The target is a TRASH domain-containing protein from the DPANN group, possibly a single domain of it.

Target sequence: MGLFGLLKEKCVYCREPIEKEKEINAEIKIPGYVGVFKKNFCSQEHINAYKSEVSTVKKTSGGGCCG

Starting antibody Fv, numbered sequentially along VH and VL: VH: QVQLPESGPRLVKPSETLSLTCSVSGESDSNSFNEYTWIRQHPGKGLEWIGNINEDGNTAYSPSLKTRLTISIDTSKNQFYLRLNSATAADTAVYYCARSEITFGDGGGLEGVKSVWGQGTTVTVSS VL: DIVMTQSPLSLPVTPGEPASISCRSSQSLLDSNGNNFLDWYLQKPGQSPQLLIYLASNRASGVPDRFSGSGSGTYFTLKISRVEAEDVGVYYCMQRFGAPYTFGQGTKVEIK

A model of the two together, with the target as the first chain:
């Protein structure tokens, strides 16, 4: 019996649930906060877009995510 | 919510280890990032940063305390900890813990920062 | 260490009037992306500190809009457009540009 009730991870960029086979981790640096944070994404494109956006002070709108 | 253990001052003898636990409740959003902070305030003085730990265990310590300081986190218990070895009278202060939740919206834009502080615990280091 | 200097250190106020507190850093808190790593906190009498402003100008959740922050680089200002009795306490600026993160000395705001 393995773990029960593990929640499906969501892509940090688009907020959609990630299929296990597509899950990619990335380390995200947020300026002004300690260290790096490991977060889950559904694609490299979303990793790259997210890293670019967290470095700014301005709120931005995002697109949808993988399913 | 952030809580320190119990009301009432704590007395620590010189050379002993000062240990505090901060309990955090409430789940964070998967799009948020959590940073946990220890800060102290000496009697009649302003605020002094002790150190931070993030949700993945990365730490940053005040250089003046680094050789005596350990901050750790147990996410399964929703707790993070302060240990300060070799206490001296100079460590007498009110100790605060805090949780900062940094939230980004769709597409990674900064949405906001929420910070919640514990009530503070007075620690006295005295013979 | 980055030294944070607040002015004034004591600020008696009359309810209903505006108030302003300044904070100067010994080096720039502005990064190459335009972020100013300066926060403002309020510690009300007998309470723990609470975050008012992050990244120089953004109000934290639940903070009334009479509080505003401005400034860039090495000089920052916190303004209260109409002081209320509940706004008394000690205000601190803090930089998080680089460790050790450091606070200003505090500005005590009290009713005249």
């Amino acid at each position: 019996m393995g773990l029960f009730g593990l929640l499906k991870e969501k892509c940090v960029y688009c907020r959609e649930p990630i299929e296990k086979e597509k899950e990619i981790n990335a380390e995200i640096k947020i300026p002004g906060y300690v260290g790096v944070f490991k977060k889950n994404f559904c694609s490299q494109e979303h990793i790259n877009a997210y890293k670019s956006e967290v470095s700014t002070v301005k709120k931005t709108s995002g697109g949808g995510c993988c399913g | 919510q952030v809580q320190l253990p119990e009301s009432g001052p704590r007395l620590v003898k010189p050379s002993e280890t000062l240990s505090l636990t901060c309990s955090v409740s409430g789940e964070s959003d998967s799009n948020s990032f959590n940073e946990y902070t220890w800060i102290r305030q000496h009697p009649g003085k302003g605020l002094e940063w002790i150190g931070n730990i993030n949700e993945d265990g990365n730490t940053a310590y005040s250089p003046s305390l680094k050789t005596r300081l350990t901050i750790s986190i147990d996410t399964s218990k929703n707790q993070f900890y302060l240990r300060l070895n070799s206490a001296t009278a100079a460590d007498t202060a009110v100790y605060y813990c805090a949780r900062s939740e940094i939230t980004f919206g769709d597409g990674g834009g900064l949405e906001g920062v929420k910070s919640v502080w514990g009530q503070g615990t007075t620690v006295t280091v005295s013979s | 260490d980055i030294v944070m200097t607040q002015s004034p250190l004591s600020l008696p106020v009359t309810p209903g009037e505006p108030a302003s507190i300044s904070c100067r850093s010994s080096q720039s808190l502005l990064d190459s992306n335009g972020n100013n790593f300066l926060d403002w906190y309020l510690q009300k009498p007998g309470q723990s500190p609470q975050l008012l402003i992050y990244l120089a100008s953004n109000r934290a959740s639940g903070v009334p809009d009479r509080f505003s922050g401005s400034g860039s680089g090495t000089y920052f200002t916190l303004k209260i457009s109409r002081v209320e009795a509940e706004d008394v306490g000690v205000y601190y600026c803090m930089q998080r540009f680089g460790a050790p993160y450091t606070f200003g000395q505090g500005t005590k705001v009290e009713i005249k």

All structures and outcomes here come from computed predictions of the interface, not from measurements.

The first variant carries VH Gly109Pro in CDR-H3, where the glycine only grazes target Glu53, Lys58 and Thr60. The replacement renders the binder neither more nor less potent in the prediction, and the parent stays. Proline likewise only grazes target Glu53, so there is probably little contact to lose.

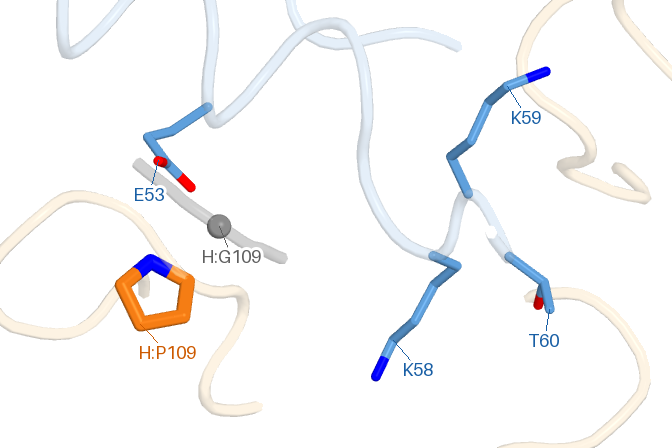
VH Gly109Pro near target Glu53 and Lys58–Thr60, with the old side chain gray, the new one orange and target residues blue. Throughout, dashed lines are the polar contacts of just the one model drawn; the discussion ignores those that don't recur across predictions.

VH Asp56Glu lengthens a CDR-H2 residue that rests against target Lys38 and hydrogen-bonds to its backbone. With glutamate in place, the binder is predicted to outbind the parent by a wide margin, and this variant becomes the parent. Glutamate keeps both interactions and also reaches target Phe37, while VH Leu110 gains contact with target Lys58. The extra methylene probably lets the side chain cover more of this strand without sacrificing the hydrogen bond.

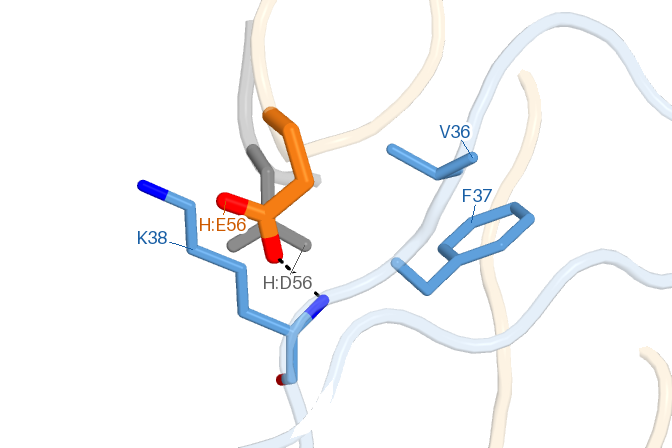
VH Asp56Glu beside target Val36, Phe37 and Lys38.

VL Asn35Val alters a CDR-L1 residue that hydrogen-bonds to the backbone of target Ser55. It is of note because it improves predicted binding, and it is carried forward. Valine gives up that bond and lies against target Lys58, while VH Leu110 gains a backbone hydrogen bond to the same lysine. A small nonpolar side chain may help this target loop settle against CDR-H3.

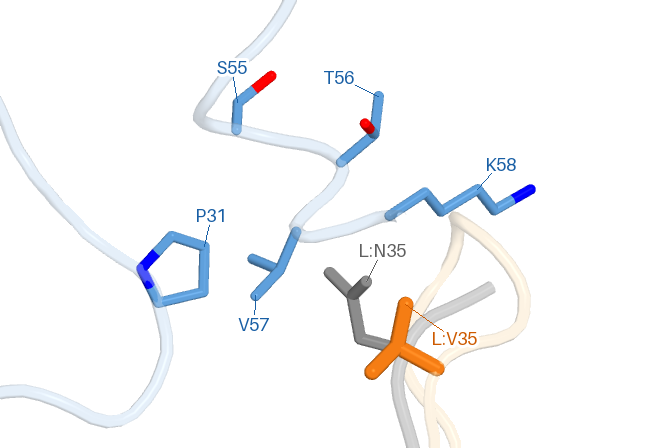
VL Asn35Val with target Pro31 and Ser55–Lys58.

The next variant combines VH Gly108Tyr with VL Tyr101Asp. The glycine skims target Tyr50, Glu53 and Val54, and the original tyrosine hydrogen-bonds to the backbone of target Gly32. The pair renders the binder less potent in the prediction and is dropped. VH Tyr108 contacts target Tyr13, Tyr50 and Glu53, but VL Asp101 finds no stable partner, and VH Ser100 loses target Tyr33. Weaker contact around that loop may outweigh the gains, although the two effects cannot be separated.

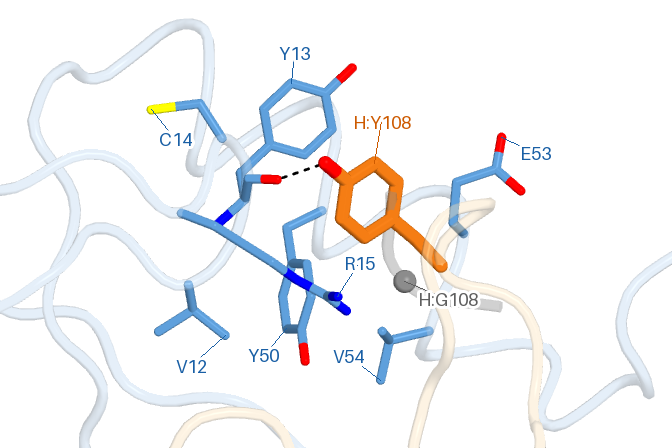
VH Gly108Tyr among target Val12–Arg15, Tyr50, Glu53 and Val54.

VL Phe37Val shrinks a CDR-L1 residue lying against target Pro31 and Gly32. With valine in place, the binder is expected to match the parent, which is retained. Valine only brushes target Gly32, but VL Val35 picks up target Pro31 and Thr56, which may compensate.

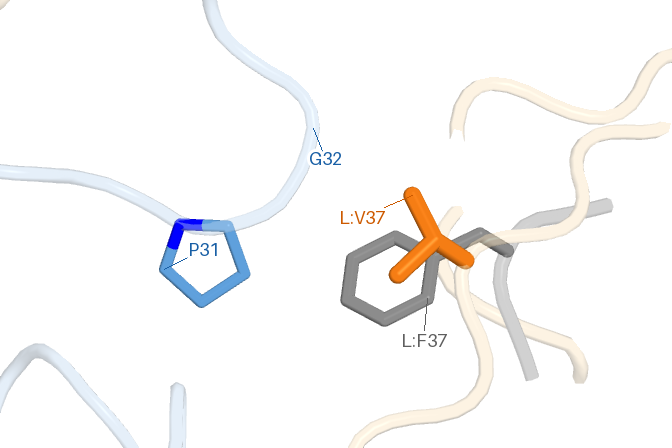
VL Phe37Val beside target Pro31 and Gly32.

VH Ile53Phe is paired with VH Leu110Asp. The isoleucine scarcely reaches target Val34, whereas the CDR-H3 leucine lies along target Val57, Lys58 and Lys59 and shares a backbone hydrogen bond with that Lys58. The pair severely impairs predicted binding and is discarded. VH Phe53 remains peripheral, and VH Asp110 has no lasting target contact despite the lysines in that loop. Loss of the leucine's nonpolar contact is the likelier cause, though it is not isolated here.

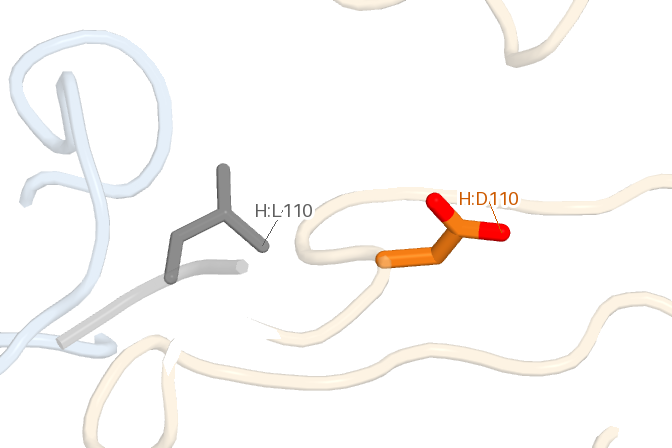
VH Leu110Asp, with the old binder laid onto the new pose and no target residue near enough to be drawn.

VH Ser32Ala and VH Ser100Arg replace serines that, respectively, bond through the backbone to target Lys39 and both touch and hydrogen-bond to target Tyr33. Together they leave predicted potency about the same, and neither is kept. The new residues reproduce these interactions, as expected at VH 32 for a bond that needs no hydroxyl.

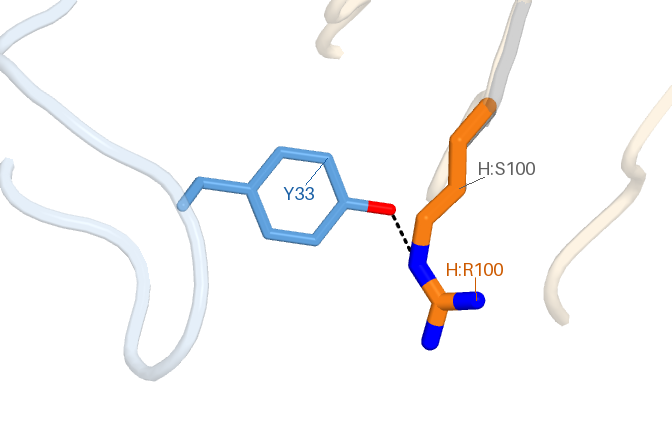
VH Ser100Arg beside target Tyr33.

VH Leu110Ile changes only the branching of the side chain lying along target Val57–Lys59. With isoleucine in place, the binder is predicted to fall far below the parent, which stands. Isoleucine makes backbone hydrogen bonds with target Thr56 and Lys58 but loses the packing, and VH Ser30 and VH Ser100 lose their hydrogen bonds to target Arg15 and Tyr33. Together with the aspartate variant, this suggests that leucine's shape matters and that hydrophobicity alone is insufficient.

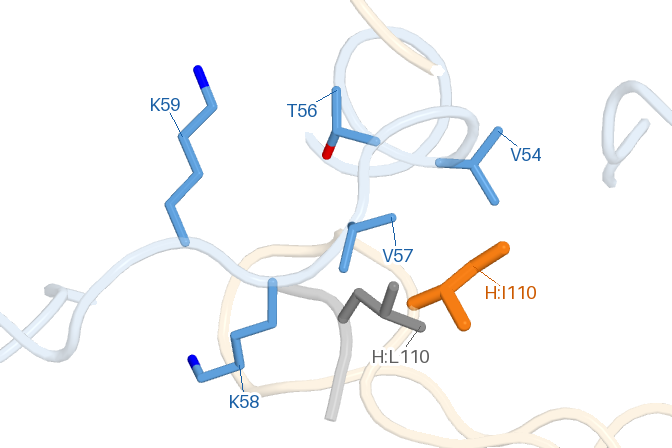
VH Leu110Ile with target Val54 and Thr56–Lys59.

VH Glu56Asp and VH Asn58Lys both alter CDR-H2. The glutamate covers target Phe37 and Lys38, while the asparagine touches target Gly35 and hydrogen-bonds to the backbone of target Val36. The combination impairs modelled binding and is set aside. Aspartate keeps only the bond to the target Lys38 backbone, and lysine only the contact with target Gly35. Reversing the earlier gain at VH 56 could account for the decline, so the lysine's share is uncertain.

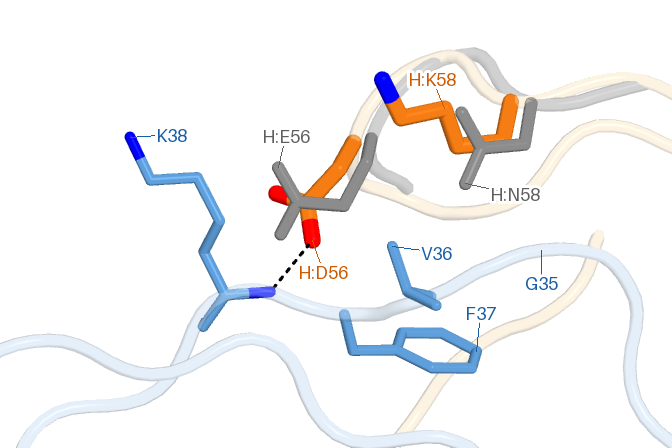
VH Glu56Asp and VH Asn58Lys along target Gly35–Lys38.

VH Gly107Asp adds a side chain to a CDR-H3 residue whose backbone hydrogen-bonds to that of target Tyr13. It renders the binder less potent in the prediction and is not adopted. The bond disappears, and aspartate only grazes target Glu53 and Thr60. Repulsion from that glutamate may disturb the loop.

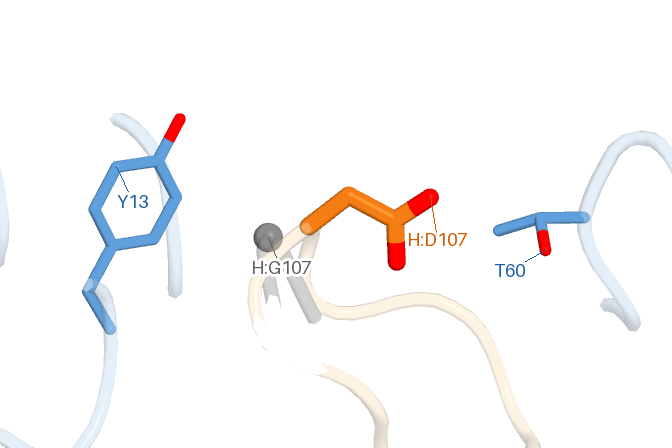
VH Gly107Asp with target Tyr13 and Thr60.

VH Asn31Trp enlarges a CDR-H1 residue resting on target Arg15. With tryptophan in place, the binder is predicted to match the parent, so asparagine stays. The ring extends to target Lys10 and Val12, and VH Glu111 gains a salt bridge to target Arg15. Losing the VH Ser30 hydrogen bond to that arginine may offset these additions.

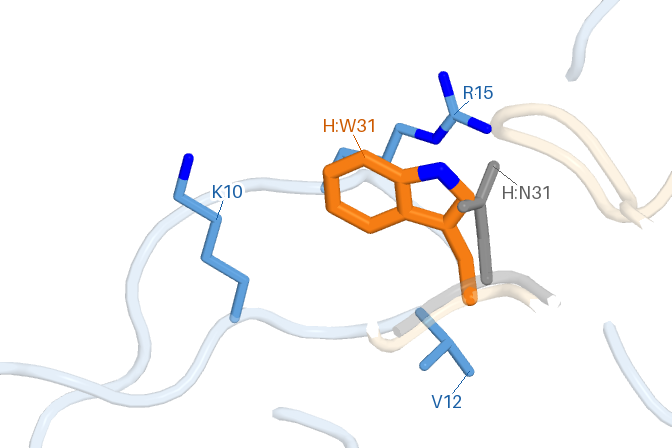
VH Asn31Trp against target Lys10, Val12 and Arg15.

VH Gly107Val returns to the glycine that pairs with the backbone of target Tyr13. It makes no appreciable difference to predicted binding and is not carried forward. Valine preserves the hydrogen bond and also leans on the tyrosine. The position evidently has room for a side chain, so aspartate's charge is a likelier problem than its size.

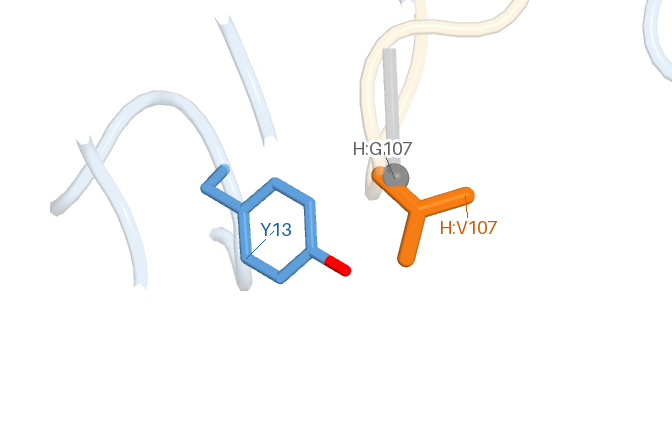
VH Gly107Val beside target Tyr13.

VH Ser100Arg, now alone, replaces the serine that touches and hydrogen-bonds to target Tyr33. It renders the binder neither more nor less potent in the prediction, and the parent is unchanged. Arginine keeps both interactions, and its charge finds no evident partner.

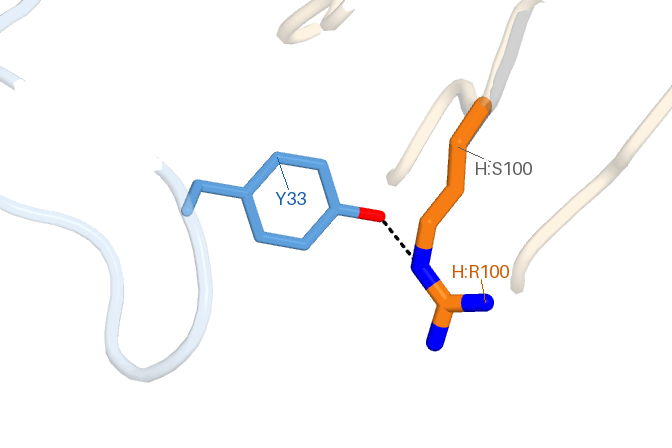
VH Ser100Arg and target Tyr33.

VH Asp106Arg is combined with VL Tyr54Asn. The CDR-H3 aspartate lies against target Arg15, and the framework tyrosine only just reaches target Lys59. With both in place, the binder is predicted to outbind the parent, and the variant succeeds it. Arginine contacts target Cys14 and Arg15, hydrogen-bonds to the cysteine's backbone and forms a salt bridge with target Glu16. VL Asn54 makes no stable contact, and VH Ser100 loses its hydrogen bond to target Tyr33. The arginine's reach and charge plausibly explain the gain, but neither replacement is tested alone.

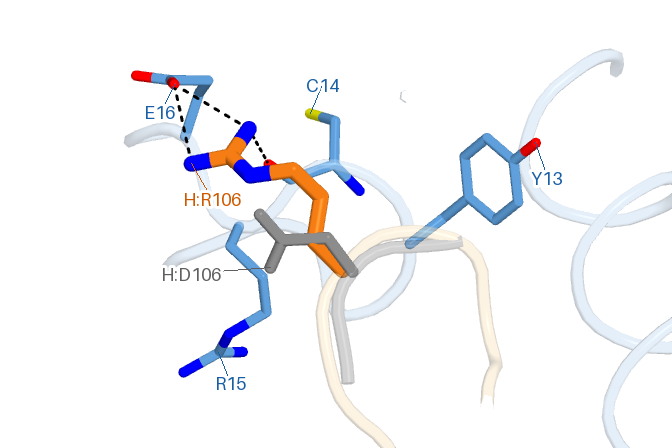
VH Asp106Arg along target Tyr13, Cys14, Arg15 and Glu16.

VH Asp29Gln accompanies VH Asn54Asp. The aspartate is marginally in contact with target Lys39, whereas the asparagine packs against target Val34 and Phe37 and hydrogen-bonds to the backbone of target Val34 and Val36. The pair greatly impairs predicted binding and is dropped. No reliable pose emerges, so new contacts cannot be assigned. Aspartate lacks asparagine's side-chain hydrogen-bond donor, which may matter against this backbone, but the glutamine could also contribute.

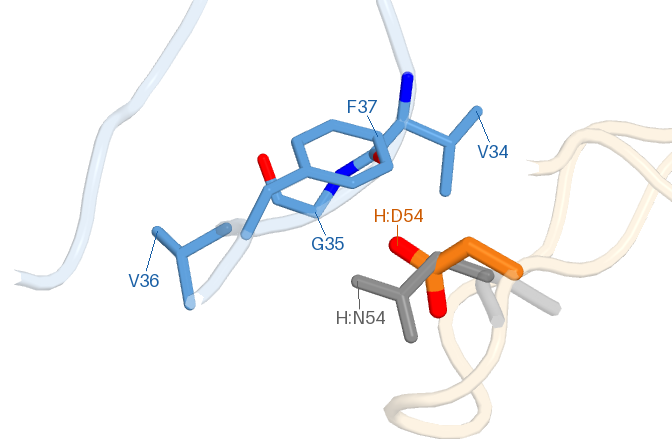
VH Asn54Asp with target Val34–Phe37.

VH Glu35Tyr replaces a CDR-H1 residue that contacts target Tyr33 and Val34 and hydrogen-bonds to the valine's backbone. It renders the binder less potent in the prediction, and glutamate is retained. Tyrosine touches only target Tyr33, which VH Ser100 no longer reaches. The ring probably cannot stand in for a carboxylate accepting a backbone hydrogen bond.

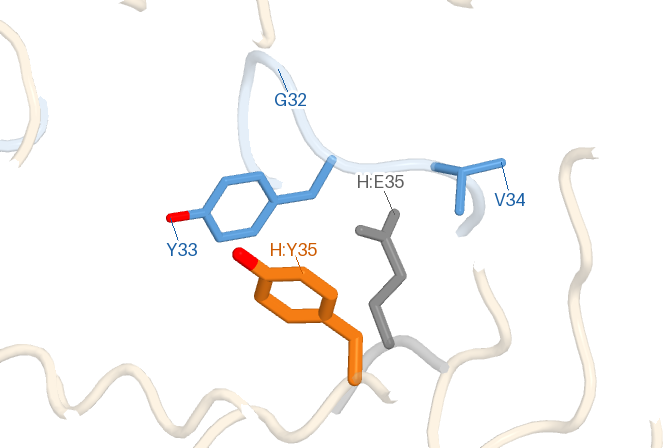
VH Glu35Tyr beside target Gly32, Tyr33 and Val34.

VH Ser100Asn alters the serine that now simply rests on target Tyr33. With asparagine in place, the binder is expected to match the parent, which is kept. The contact persists, as it does with arginine, suggesting that this position tolerates varied polar side chains.

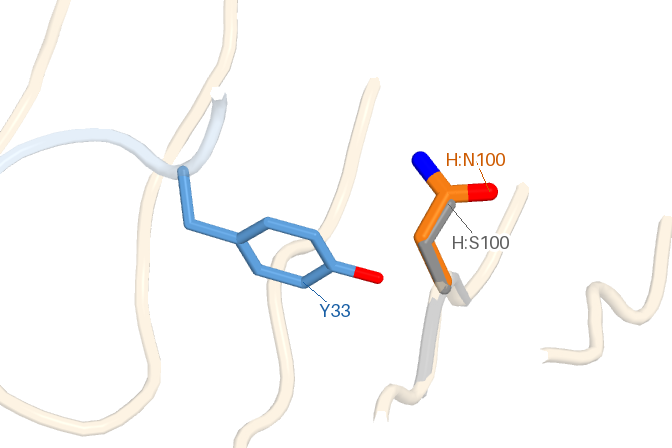
VH Ser100Asn next to target Tyr33.

The best design carries VH Asp56Glu, VH Asp106Arg, VL Asn35Val and VL Tyr54Asn. It is predicted to bind far better than the starting Fv, and its interface is modelled with confidence.

Final sequence: VH: QVQLPESGPRLVKPSETLSLTCSVSGESDSNSFNEYTWIRQHPGKGLEWIGNINEEGNTAYSPSLKTRLTISIDTSKNQFYLRLNSATAADTAVYYCARSEITFGRGGGLEGVKSVWGQGTTVTVSS VL: DIVMTQSPLSLPVTPGEPASISCRSSQSLLDSNGVNFLDWYLQKPGQSPQLLINLASNRASGVPDRFSGSGSGTYFTLKISRVEAEDVGVYYCMQRFGAPYTFGQGTKVEIK

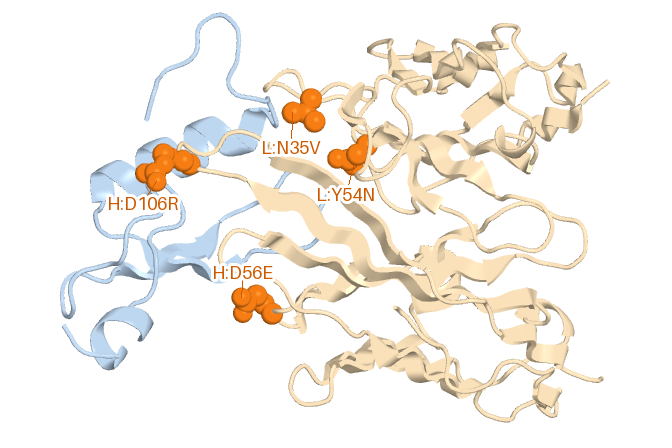
The final complex, with the target pale blue, the binder pale orange and side chains that differ from the start as orange spheres.

The predictions favor a binder that follows the exposed backbone of target Val34–Lys38 with well-matched polar side chains: glutamate at VH 35 and VH 56 and, on less direct evidence, asparagine at VH 54 and VH 58. VH Phe33 and VH Phe104, never varied, supply aromatic contact around target Ile30 and Tyr50. The target stretch Thr56–Lys59 favors leucine at VH 110 and a small nonpolar residue such as valine at VL 35. Target Tyr13–Glu16 appears to suit a backbone hydrogen bond from VH 107 and a long cationic side chain at VH 106.

VH 31, VH 100, VH 109 and VL 37 tolerate the replacements tried, without predicted gain. The predictions disfavor isoleucine and probably aspartate at VH 110, aspartate at VH 56 or VH 107, and tyrosine at VH 35. Added contacts generally bring no predicted benefit when existing backbone bonds or close packing are lost in exchange.